The target was an autophagy-related protein from a eukaryote, with this sequence: MKSSFKSEYPFEKRKAEAERISQKFQNRIPVICEKVEKSDVPDIDKRKYLVPGDLTVGQFVYVIRKRIMLPPEKAIFIFVNDTLPPTASLMSAVYQEHKDKDGFLYVTYSGENTFGSNTFQF

The starting design was a 65-residue minibinder: QDEDLENYEVVVIIVEPLEDDPDPDVGLLYPMPPVPLGNGITIADVRRRYAGYPEVYFILERRPQ

Structure prediction before any mutation:
């Protein structure tokens, strides 16, 4: 299992990469897509995507579920800053609101849509 | 059935690696113009049009009015 993108690369390298992408690819959003650590869905083989700003969240989710070969009966959920963006939202709108200080948009995916209750063990 | 096709289009998304990029784990997504269905055009026709691409996704969506 790979370390997270943020743990593998120092901030200055990530920031330089996002700036390079922005200069080379107009109208592309640099996205890091990673699995929620404890989710039982498959890992994704590539985590960095250059995404057109007019792609919808739903279209992006479709690509992700196909790349991980998720069976059609299994659900997938996409999170940005621990919230579920609306599927009709444009990726450019999500980027504007949620981009990281390093210039990447960080997206996580999970087979579960539960918050908080599964994180407590006493 | 077939009369319902004219209400739909196929969004085509191609994924390619970045050639000459130092990071081999990058997926470049670029959409193609959506392809309206109907008038003899089916999903199979759209799939054939893009058969030369190693990674391409076809998303069926209702056409805007």
């Amino acid at each position: 299992m790979k370390s997270s993108f943020k743990s593998e690369y120092p901030f200055e390298k990530r920031k330089a990469e996002a700036e390079r992408i922005s200069q080379k690819f107009q109208n592309r959003i640099p996205v890091i897509c990673e699995k929620v650590e404890k989710s039982d869905v498959p890992d994704i083989d590539k985590r960095k995507y250059l995404v057109p700003g007019d792609l919808t969240v739903g279209q992006f989710v479709y690509v992700i579920r196909k790349r991980i070969m998720l069976p059609p009966e299994k659900a997938i959920f996409i999170f940005v800053n621990d919230t579920l963006p609306p599927t009709a939202s444009l990726m450019s709108a999500v980027y504007q609101e949620h981009k990281d200080k390093d210039g990447f948009l960080y997206v996580t995916y999970s087979g579960e849509n539960t918050f908080g209750s599964n994180t407590f063990q006493f | 059935q077939d009369e319902d096709l004219e209400n739909y289009e196929v969004v085509v998304i191609i994924v390619e690696p970045l050639e000459d990029d130092p990071d081999p784990d990058v997926g470049l997504l670029y959409p193609m113009p959506p392809v309206p269905l109907g008038n003899g055009i089916t999903i199979a026709d759209v799939r054939r049009r893009y058969a030369g691409y190693p990674e391409v996704y076809f998303i069926l969506e209702r056409r805007p009015q």

The site centered on the target's strand from Lys48 to Val51. On one side lay Phe25 and Arg28, and on the other Leu55 and a helix carrying Gln59, Tyr62, Val63, Lys66 and Arg67. The binder laid a loop and its second strand along the target's strand, while its third strand met the helix.

All structures and binding effects here are model predictions, not experimental findings. Each design was made from the working design, the best so far, and replaced it only by coming out ahead. Mutated residues are always the binder's, and the residues they touch are the target's.

The first design had alanine in place of Val26, tryptophan in place of Gly27, leucine in place of Tyr30 and lysine in place of Met32. Val26 had rested on Lys48 and Leu50, and Gly27 had paired with their backbone. Tyr30 had grazed Arg28, and Met32 had no lasting contact. Predicted binding was greatly improved, and this became the working design.

The binder shifted, and its Leu28 took over the backbone pairing. Trp27 settled among the target's Ile21, Pro30, Lys48, Tyr49, Leu50 and Phe104, hydrogen-bonding to Glu17. Leu30 lay against Tyr49, Val51, Phe60 and Val63, while Lys32 hydrogen-bonded to Gln59 and the backbone of Asp54. Ala26 made little contact. Filling two greasy pockets probably helped, though no mutation was tested alone.

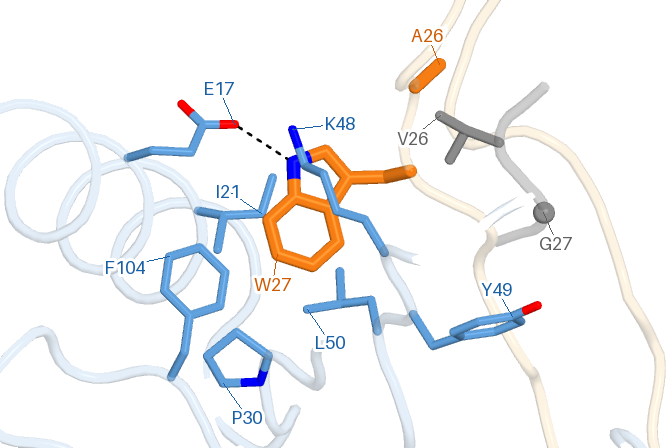
Tryptophan for Gly27 and alanine for Val26 near the target's Glu17, Ile21, Leu50 and Phe104, with the old binder laid onto the new pose, old side chains gray, new ones orange and target residues blue. The close-ups each come from a single predicted structure, whose polar contacts are dashed; only those that persist from model to model count as bonds in the text.

Next came aspartate in place of Glu6, which had no regular partner, and asparagine in place of Asp25, which had formed a salt bridge with Arg47. Predicted binding was essentially unchanged. Asn25 hydrogen-bonded to Arg47 and kept the backbone bond to Lys48, so the charge seemed dispensable.

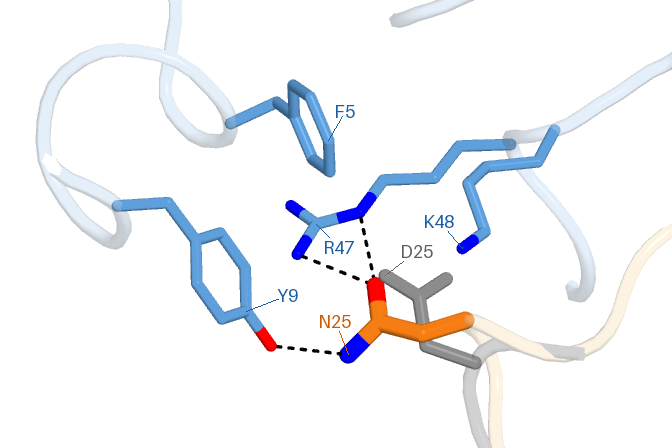
Asparagine for Asp25 beside the target's Tyr9, Arg47 and Lys48.

Another design put lysine in place of Asp25, Arg47's partner, and isoleucine in place of Leu28, which had touched Lys46, Tyr49 and Arg67. It was disfavored by the calculation. The binder moved, Ile28 turned toward Phe25, Arg28 and Leu50, and Trp27 lost Glu17 and Ile21. Lys25 made only glancing contact, plausibly repelled by this positively charged stretch of the target.

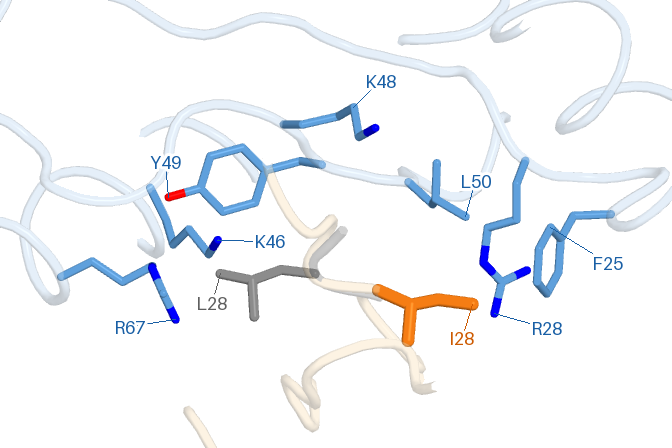
Isoleucine for Leu28, with the target's Phe25, Arg28, Tyr49 and Leu50.

Phenylalanine in place of Ile13 was paired with leucine in place of Tyr57. Ile13 had sat on Leu55 and Val63, and Tyr57 on Tyr62, Val63 and Lys66. The design came out far behind in the prediction, with no reliable placement on the target. Crowding at 13 or lost surface at 57 could have been responsible.

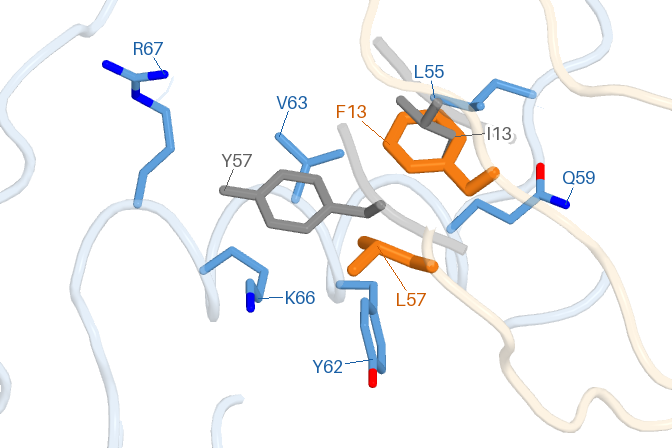
Leucine for Tyr57 and phenylalanine for Ile13 near the target's Leu55, Tyr62, Val63 and Lys66.

The following design had glutamate in place of Asp23, glutamine in place of Glu55, phenylalanine in place of Ile59 and threonine in place of Glu61. Asp23 had brushed Lys46, Glu55 had made a salt bridge with Arg67, and the other two had touched Gln59, with Ile59 also reaching Tyr62. Predicted affinity was much lower, and the binding position became uncertain. Altering so much of the surface facing the target's helix may have been the cause.

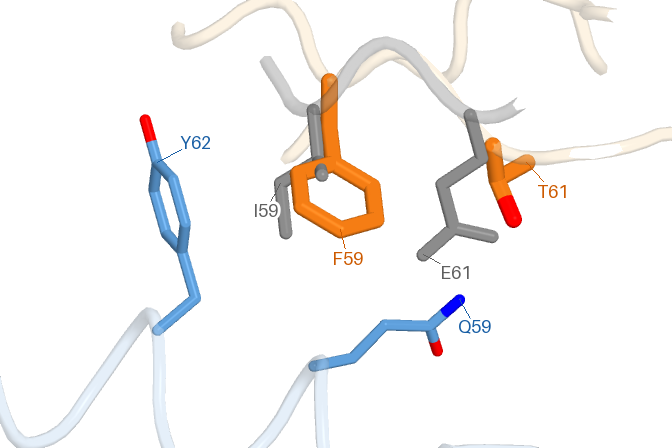
Phenylalanine for Ile59 and threonine for Glu61, laid onto the earlier pose by the target's Gln59 and Tyr62.

Tryptophan in place of Leu28 came with glutamine in place of Leu29, histidine in place of Lys32 and glutamine in place of Glu61. The leucines had lain along the target's strand, Leu29 against Leu50, and Lys32 and Glu61 had both bonded to Gln59. This design was predicted to bind more weakly. Trp28 kept the backbone pairing but missed Arg67, His32 bonded to Asp54 rather than Gln59, and Gln61 kept its bond. Polar Gln29 hardly reached Leu50, a plausible cost on a greasy surface.

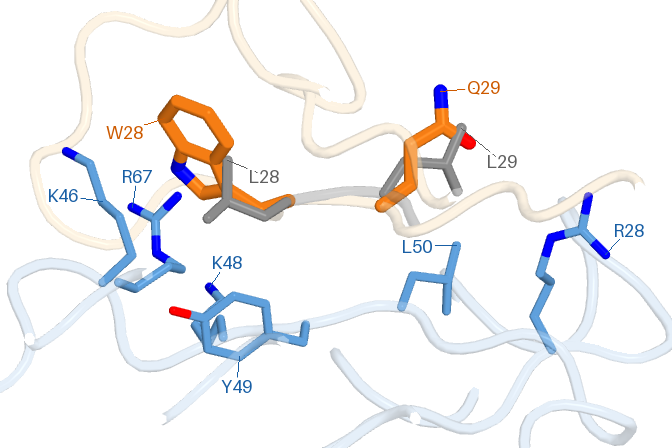
Tryptophan for Leu28 and glutamine for Leu29, with the target's Lys46, Tyr49, Leu50 and Arg67.

Then came valine in place of both Leu29 and Glu55, and leucine in place of Phe58. These had met Leu50, Arg67 and, faintly, Tyr62, respectively. The calculation strongly disfavored the design and could not place it with confidence. Valine offers less reach than leucine and cannot form a salt bridge, and either might have mattered.

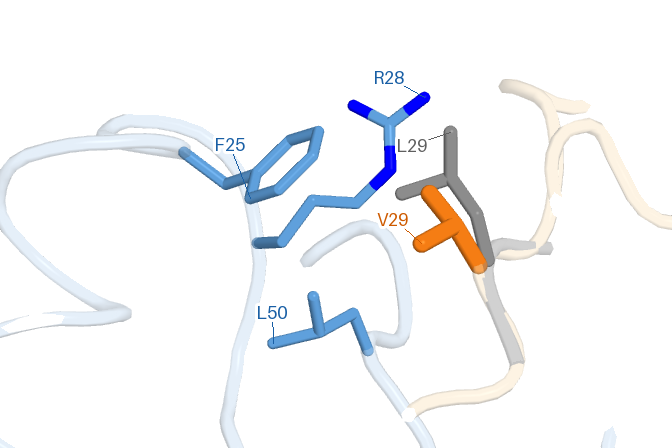
Valine for Leu29 near the target's Phe25, Arg28 and Leu50.

Glutamate in place of Asp25 and arginine in place of Lys32 changed the residues that met Arg47 at one end of the site and Asp54 and Gln59 at the other. Predicted binding was sharply reduced. Glu25 kept the salt bridge but lost the backbone bond to Lys48, Arg32 found no lasting partner, and Trp27 slipped away from Glu17 and Ile21. Both charges were preserved, so the trouble was probably shape.

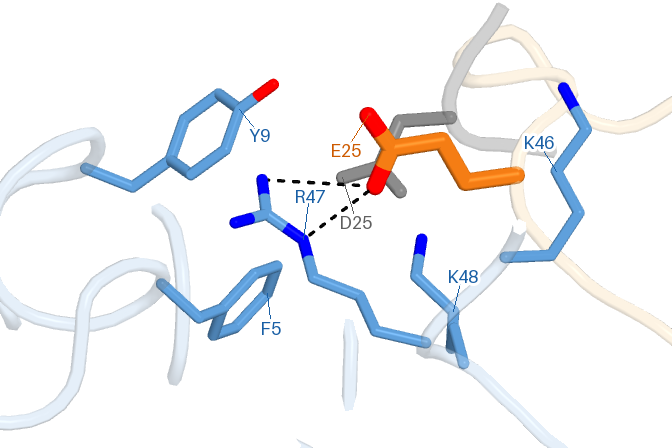
Glutamate for Asp25, with the target's Lys46, Arg47 and Lys48.

Phenylalanine in place of Ile13 returned, now with leucine in place of Lys32. Both old residues had touched Leu55, and Lys32 had also made hydrogen bonds. The design fell far behind in the prediction and had no dependable binding position. Phe13 was again a suspect, but leucine also could not replace the lysine's bonds.

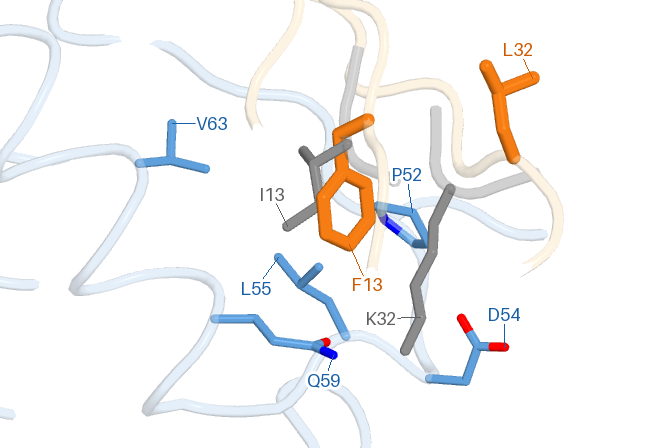
Phenylalanine for Ile13 and leucine for Lys32 near the target's Asp54, Leu55 and Val63.

The next design had aspartate in place of Pro22, asparagine in place of Asp25 and arginine in place of Pro34. Only Asp25 had held the target steadily, at Arg47 and Lys48. Predicted affinity stayed about level. Asn25 bonded to Tyr9 as well as those two, Asp22 grazed Lys46, and Arg34 remained free. A short polar residue again appeared sufficient at 25.

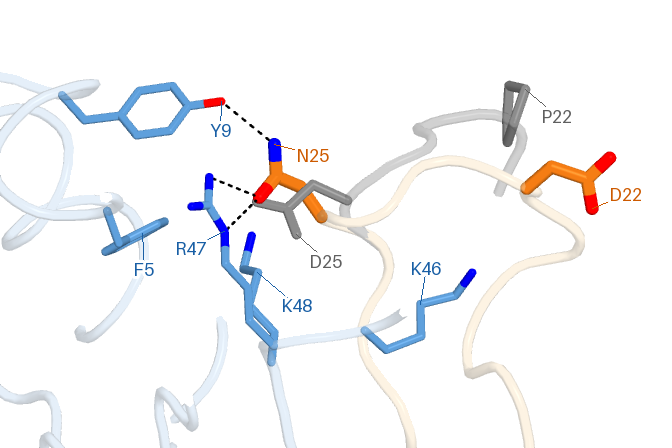
Asparagine for Asp25 and aspartate for Pro22, with the target's Tyr9, Lys46 and Arg47.

Tyrosine in place of Ile13 was combined with tryptophan in place of Pro24, Leu29 and Tyr57. Pro24 had skimmed Lys46, Leu29 had rested on Leu50, and the other two had shared Val63. The design was predicted to bind far more weakly, with no trustworthy placement. So many large rings may have overfilled the interface.

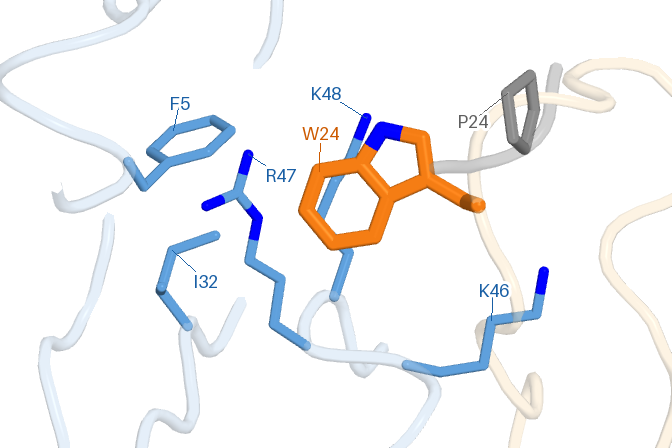
Tryptophan for Pro24, laid onto the earlier pose near the target's Lys46, Arg47 and Lys48.

Tyrosine in place of Leu29, which had touched only Leu50, came with glutamine in place of Pro31 and arginine in place of Pro34, neither of which had a steady partner. The calculation favored this design, and it became the working design. Tyr29 spread across Phe25, Arg28 and Leu50 and hydrogen-bonded to Arg28, while Gln31 and Arg34 made only light contact. The binder's Leu30 gained a backbone bond to Arg28 but lost Tyr49 and Phe60, and Lys32 gained a salt bridge with Asp54. Tyrosine's ring and hydroxyl seemed suited to this partly greasy, partly polar patch, though its share was not isolated.

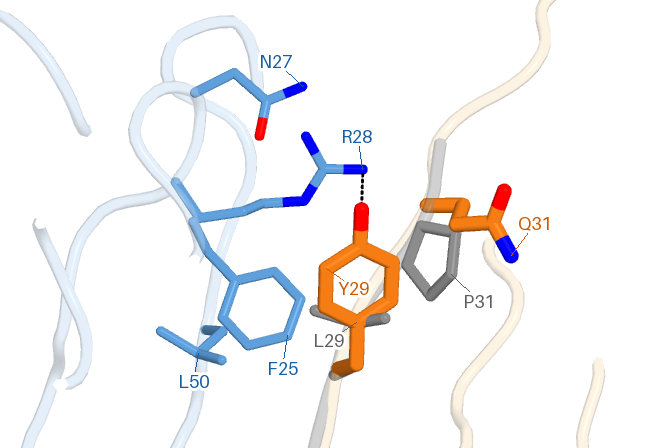
Tyrosine for Leu29 and glutamine for Pro31 beside the target's Phe25, Arg28 and Leu50.

Lysine in place of Leu28 and leucine in place of Tyr29 altered the neighbors that covered Lys46, Tyr49 and Arg67, and Phe25, Arg28 and Leu50, respectively. The design came out about even in the prediction. Lys28 kept the backbone pairing despite sitting near the like-charged Arg67, and Leu29 still touched Arg28 and Leu50. This cautioned against crediting the earlier gain to tyrosine alone.

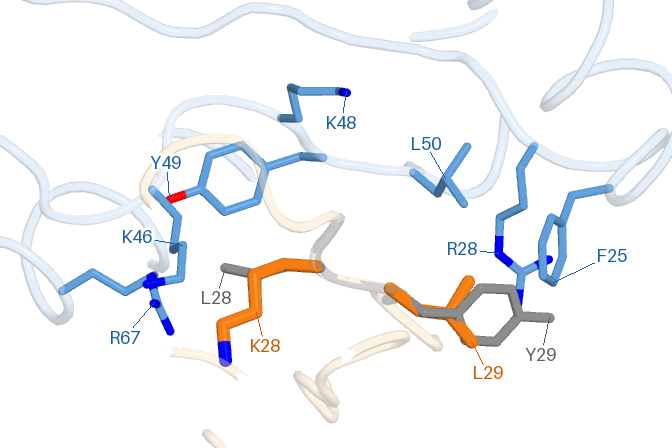
Lysine for Leu28 and leucine for Tyr29, with the target's Arg28, Tyr49, Leu50 and Arg67.

Another design had histidine in place of Leu28, methionine in place of Tyr29, phenylalanine in place of Leu30 and aspartate in place of Lys32. The first three had run along the target's strand, with Leu30 on Val51, and Lys32 had bonded to Asp54 and Gln59. Predicted binding showed little change. His28 kept the pairing, Met29 covered the same patch as tyrosine, and Phe30 reached Tyr49, Val51, Pro52, Leu55, Phe60 and Val63. That fuller packing may have offset placing Asp32 near the like-charged Asp54.

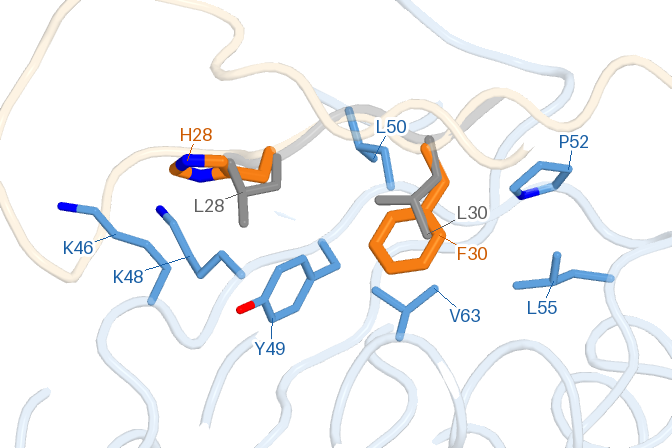
Phenylalanine for Leu30 and histidine for Leu28 near the target's Tyr49, Pro52, Leu55 and Val63.

Aspartate in place of Trp27 came with asparagine in place of both Asp25 and Lys32, and threonine in place of Gln31. Trp27 had filled the pocket by Ile21 and Phe104, Asp25 and Lys32 had formed salt bridges, and Gln31 had brushed Arg28. Predicted affinity was far lower, and no convincing placement emerged. Exchanging a buried ring for a small charged group was the likeliest cause, as Asn25 had been tolerated before.

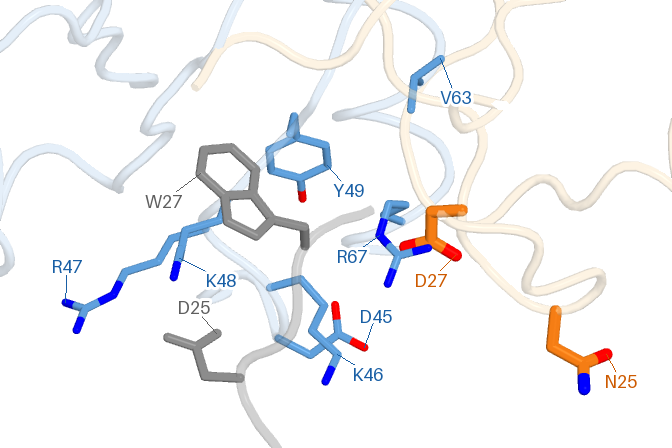
Aspartate for Trp27 and asparagine for Asp25, laid onto the earlier pose near the target's Lys46, Arg47, Lys48 and Tyr49.

Isoleucine in place of Val15, which had grazed Val63 and Arg67, was tried with asparagine in place of Leu30, which had touched Val51 and paired with Leu50. The design was heavily disfavored by the calculation. Ile15 behaved like valine, but the binder shifted and Asn30 lost both the packing and the pairing. An amide probably suited this greasy pocket poorly.

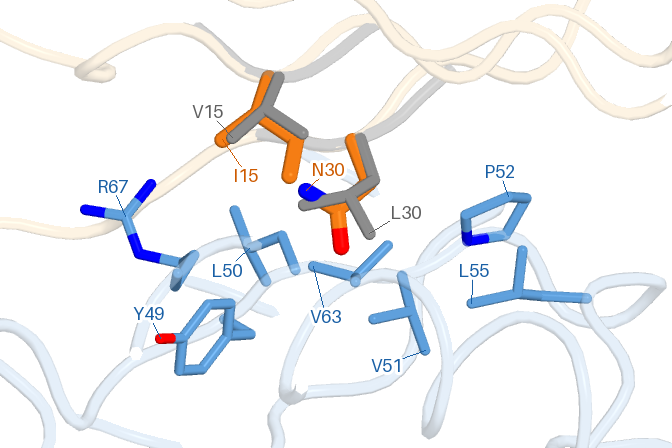
Asparagine for Leu30 and isoleucine for Val15, with the target's Leu50, Val51, Leu55 and Val63.

The next design had aspartate in place of Pro24, leucine in place of Tyr29 and proline in place of Lys32. Pro24 had skimmed Lys46, Tyr29 had bonded to Arg28, and Lys32 to Asp54 and Gln59. Predicted binding was greatly reduced. Asp24 and Leu29 stayed on the same patches, but Pro32 touched only Pro52, and Leu30 lost Val51. Since Leu29 had been tolerated, proline may have been at fault by distorting the strand.

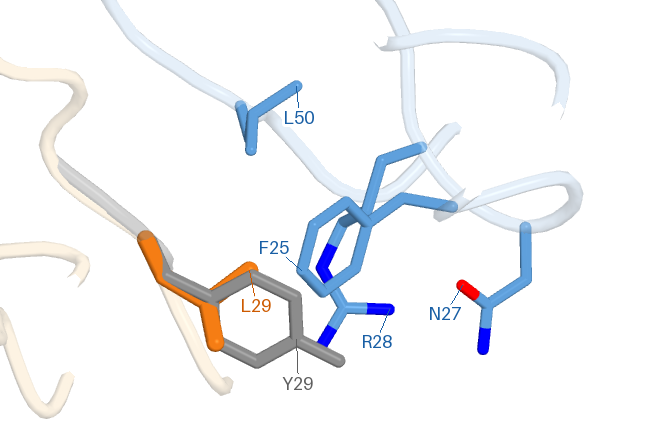
Leucine for Tyr29 near the target's Phe25, Arg28 and Leu50.

Tyrosine in place of both Val15 and Glu55 changed a light contact with Val63 and Arg67 and the salt bridge to Arg67. The design was predicted to bind much more weakly. Tyr15 leaned on Val63, Lys66 and Arg67, but Tyr55 scarcely reached Arg67, and Lys32 lost its salt bridge. The added packing apparently did not make up for the lost charge pairs.

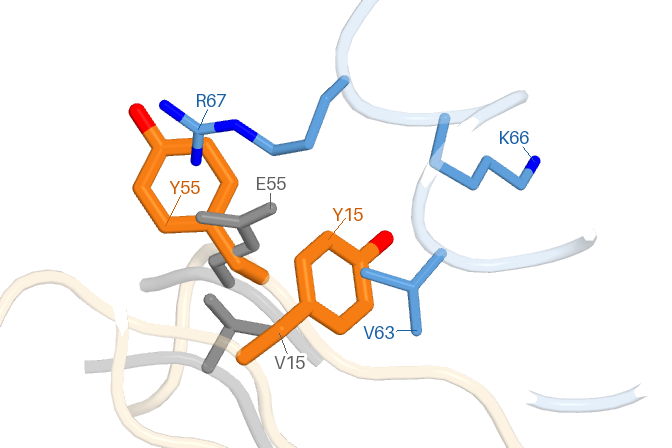
Tyrosine for Val15 and Glu55 beside the target's Val63, Lys66 and Arg67.

Glutamate in place of Pro33, which had no steady contact, was paired with tyrosine in place of Phe58, which had brushed Tyr62. The design came out ahead in the prediction and became the working design. Tyr58 hydrogen-bonded to Tyr62 through its backbone, Glu33 stayed free, and Lys32 lost its salt bridge. These contacts did not clearly explain the gain.

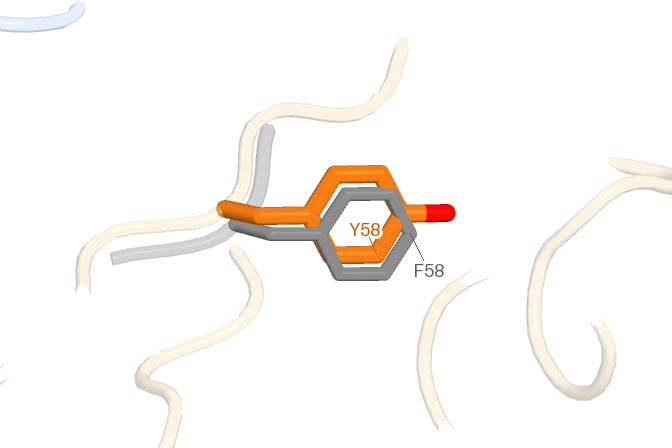
Tyrosine for Phe58, with no target residue close enough to draw.

That design was the best overall, with a confidently modelled interface and predicted binding far above the start. It carried Ala26, Trp27, Tyr29, Leu30, Gln31, Lys32, Glu33, Arg34 and Tyr58: QDEDLENYEVVVIIVEPLEDDPDPDAWLYLQKERVPLGNGITIADVRRRYAGYPEVYYILERRPQ

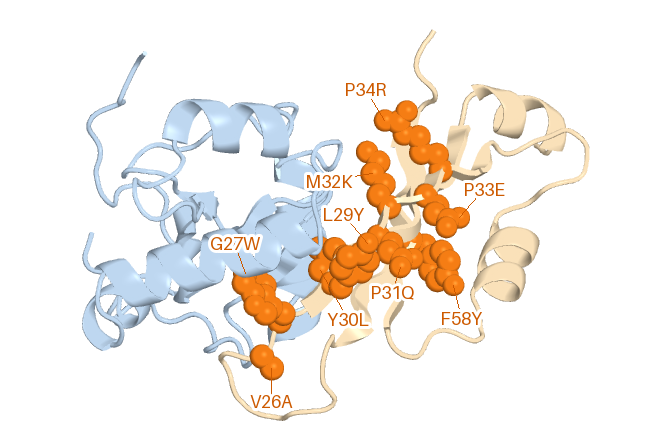
The final complex, with the target pale blue, the binder pale orange and side chains that differ from the start as orange spheres.

The predictions favored a binder that paired its backbone with the target's Lys48 and Leu50 and filled the pockets on either side: tryptophan at binder position 27, and leucine or perhaps phenylalanine at 30. Position 28 tolerated lysine and histidine as well as leucine, with the pairing intact, while 29 suited tyrosine, leucine or methionine. Aspartate or asparagine fitted at 25, and lysine was the best-supported choice at 32. Against the target's helix, the calculations favored keeping Ile13, Tyr57, Ile59 and Glu61, along with Glu55 opposite Arg67.

Designs fell behind in the predictions when they carried small polar residues at 27 or 30, an aromatic ring at 13, longer charged residues at 25, proline at 32 or no acid at 55. Each of these came with other mutations, so they are patterns to avoid rather than isolated effects.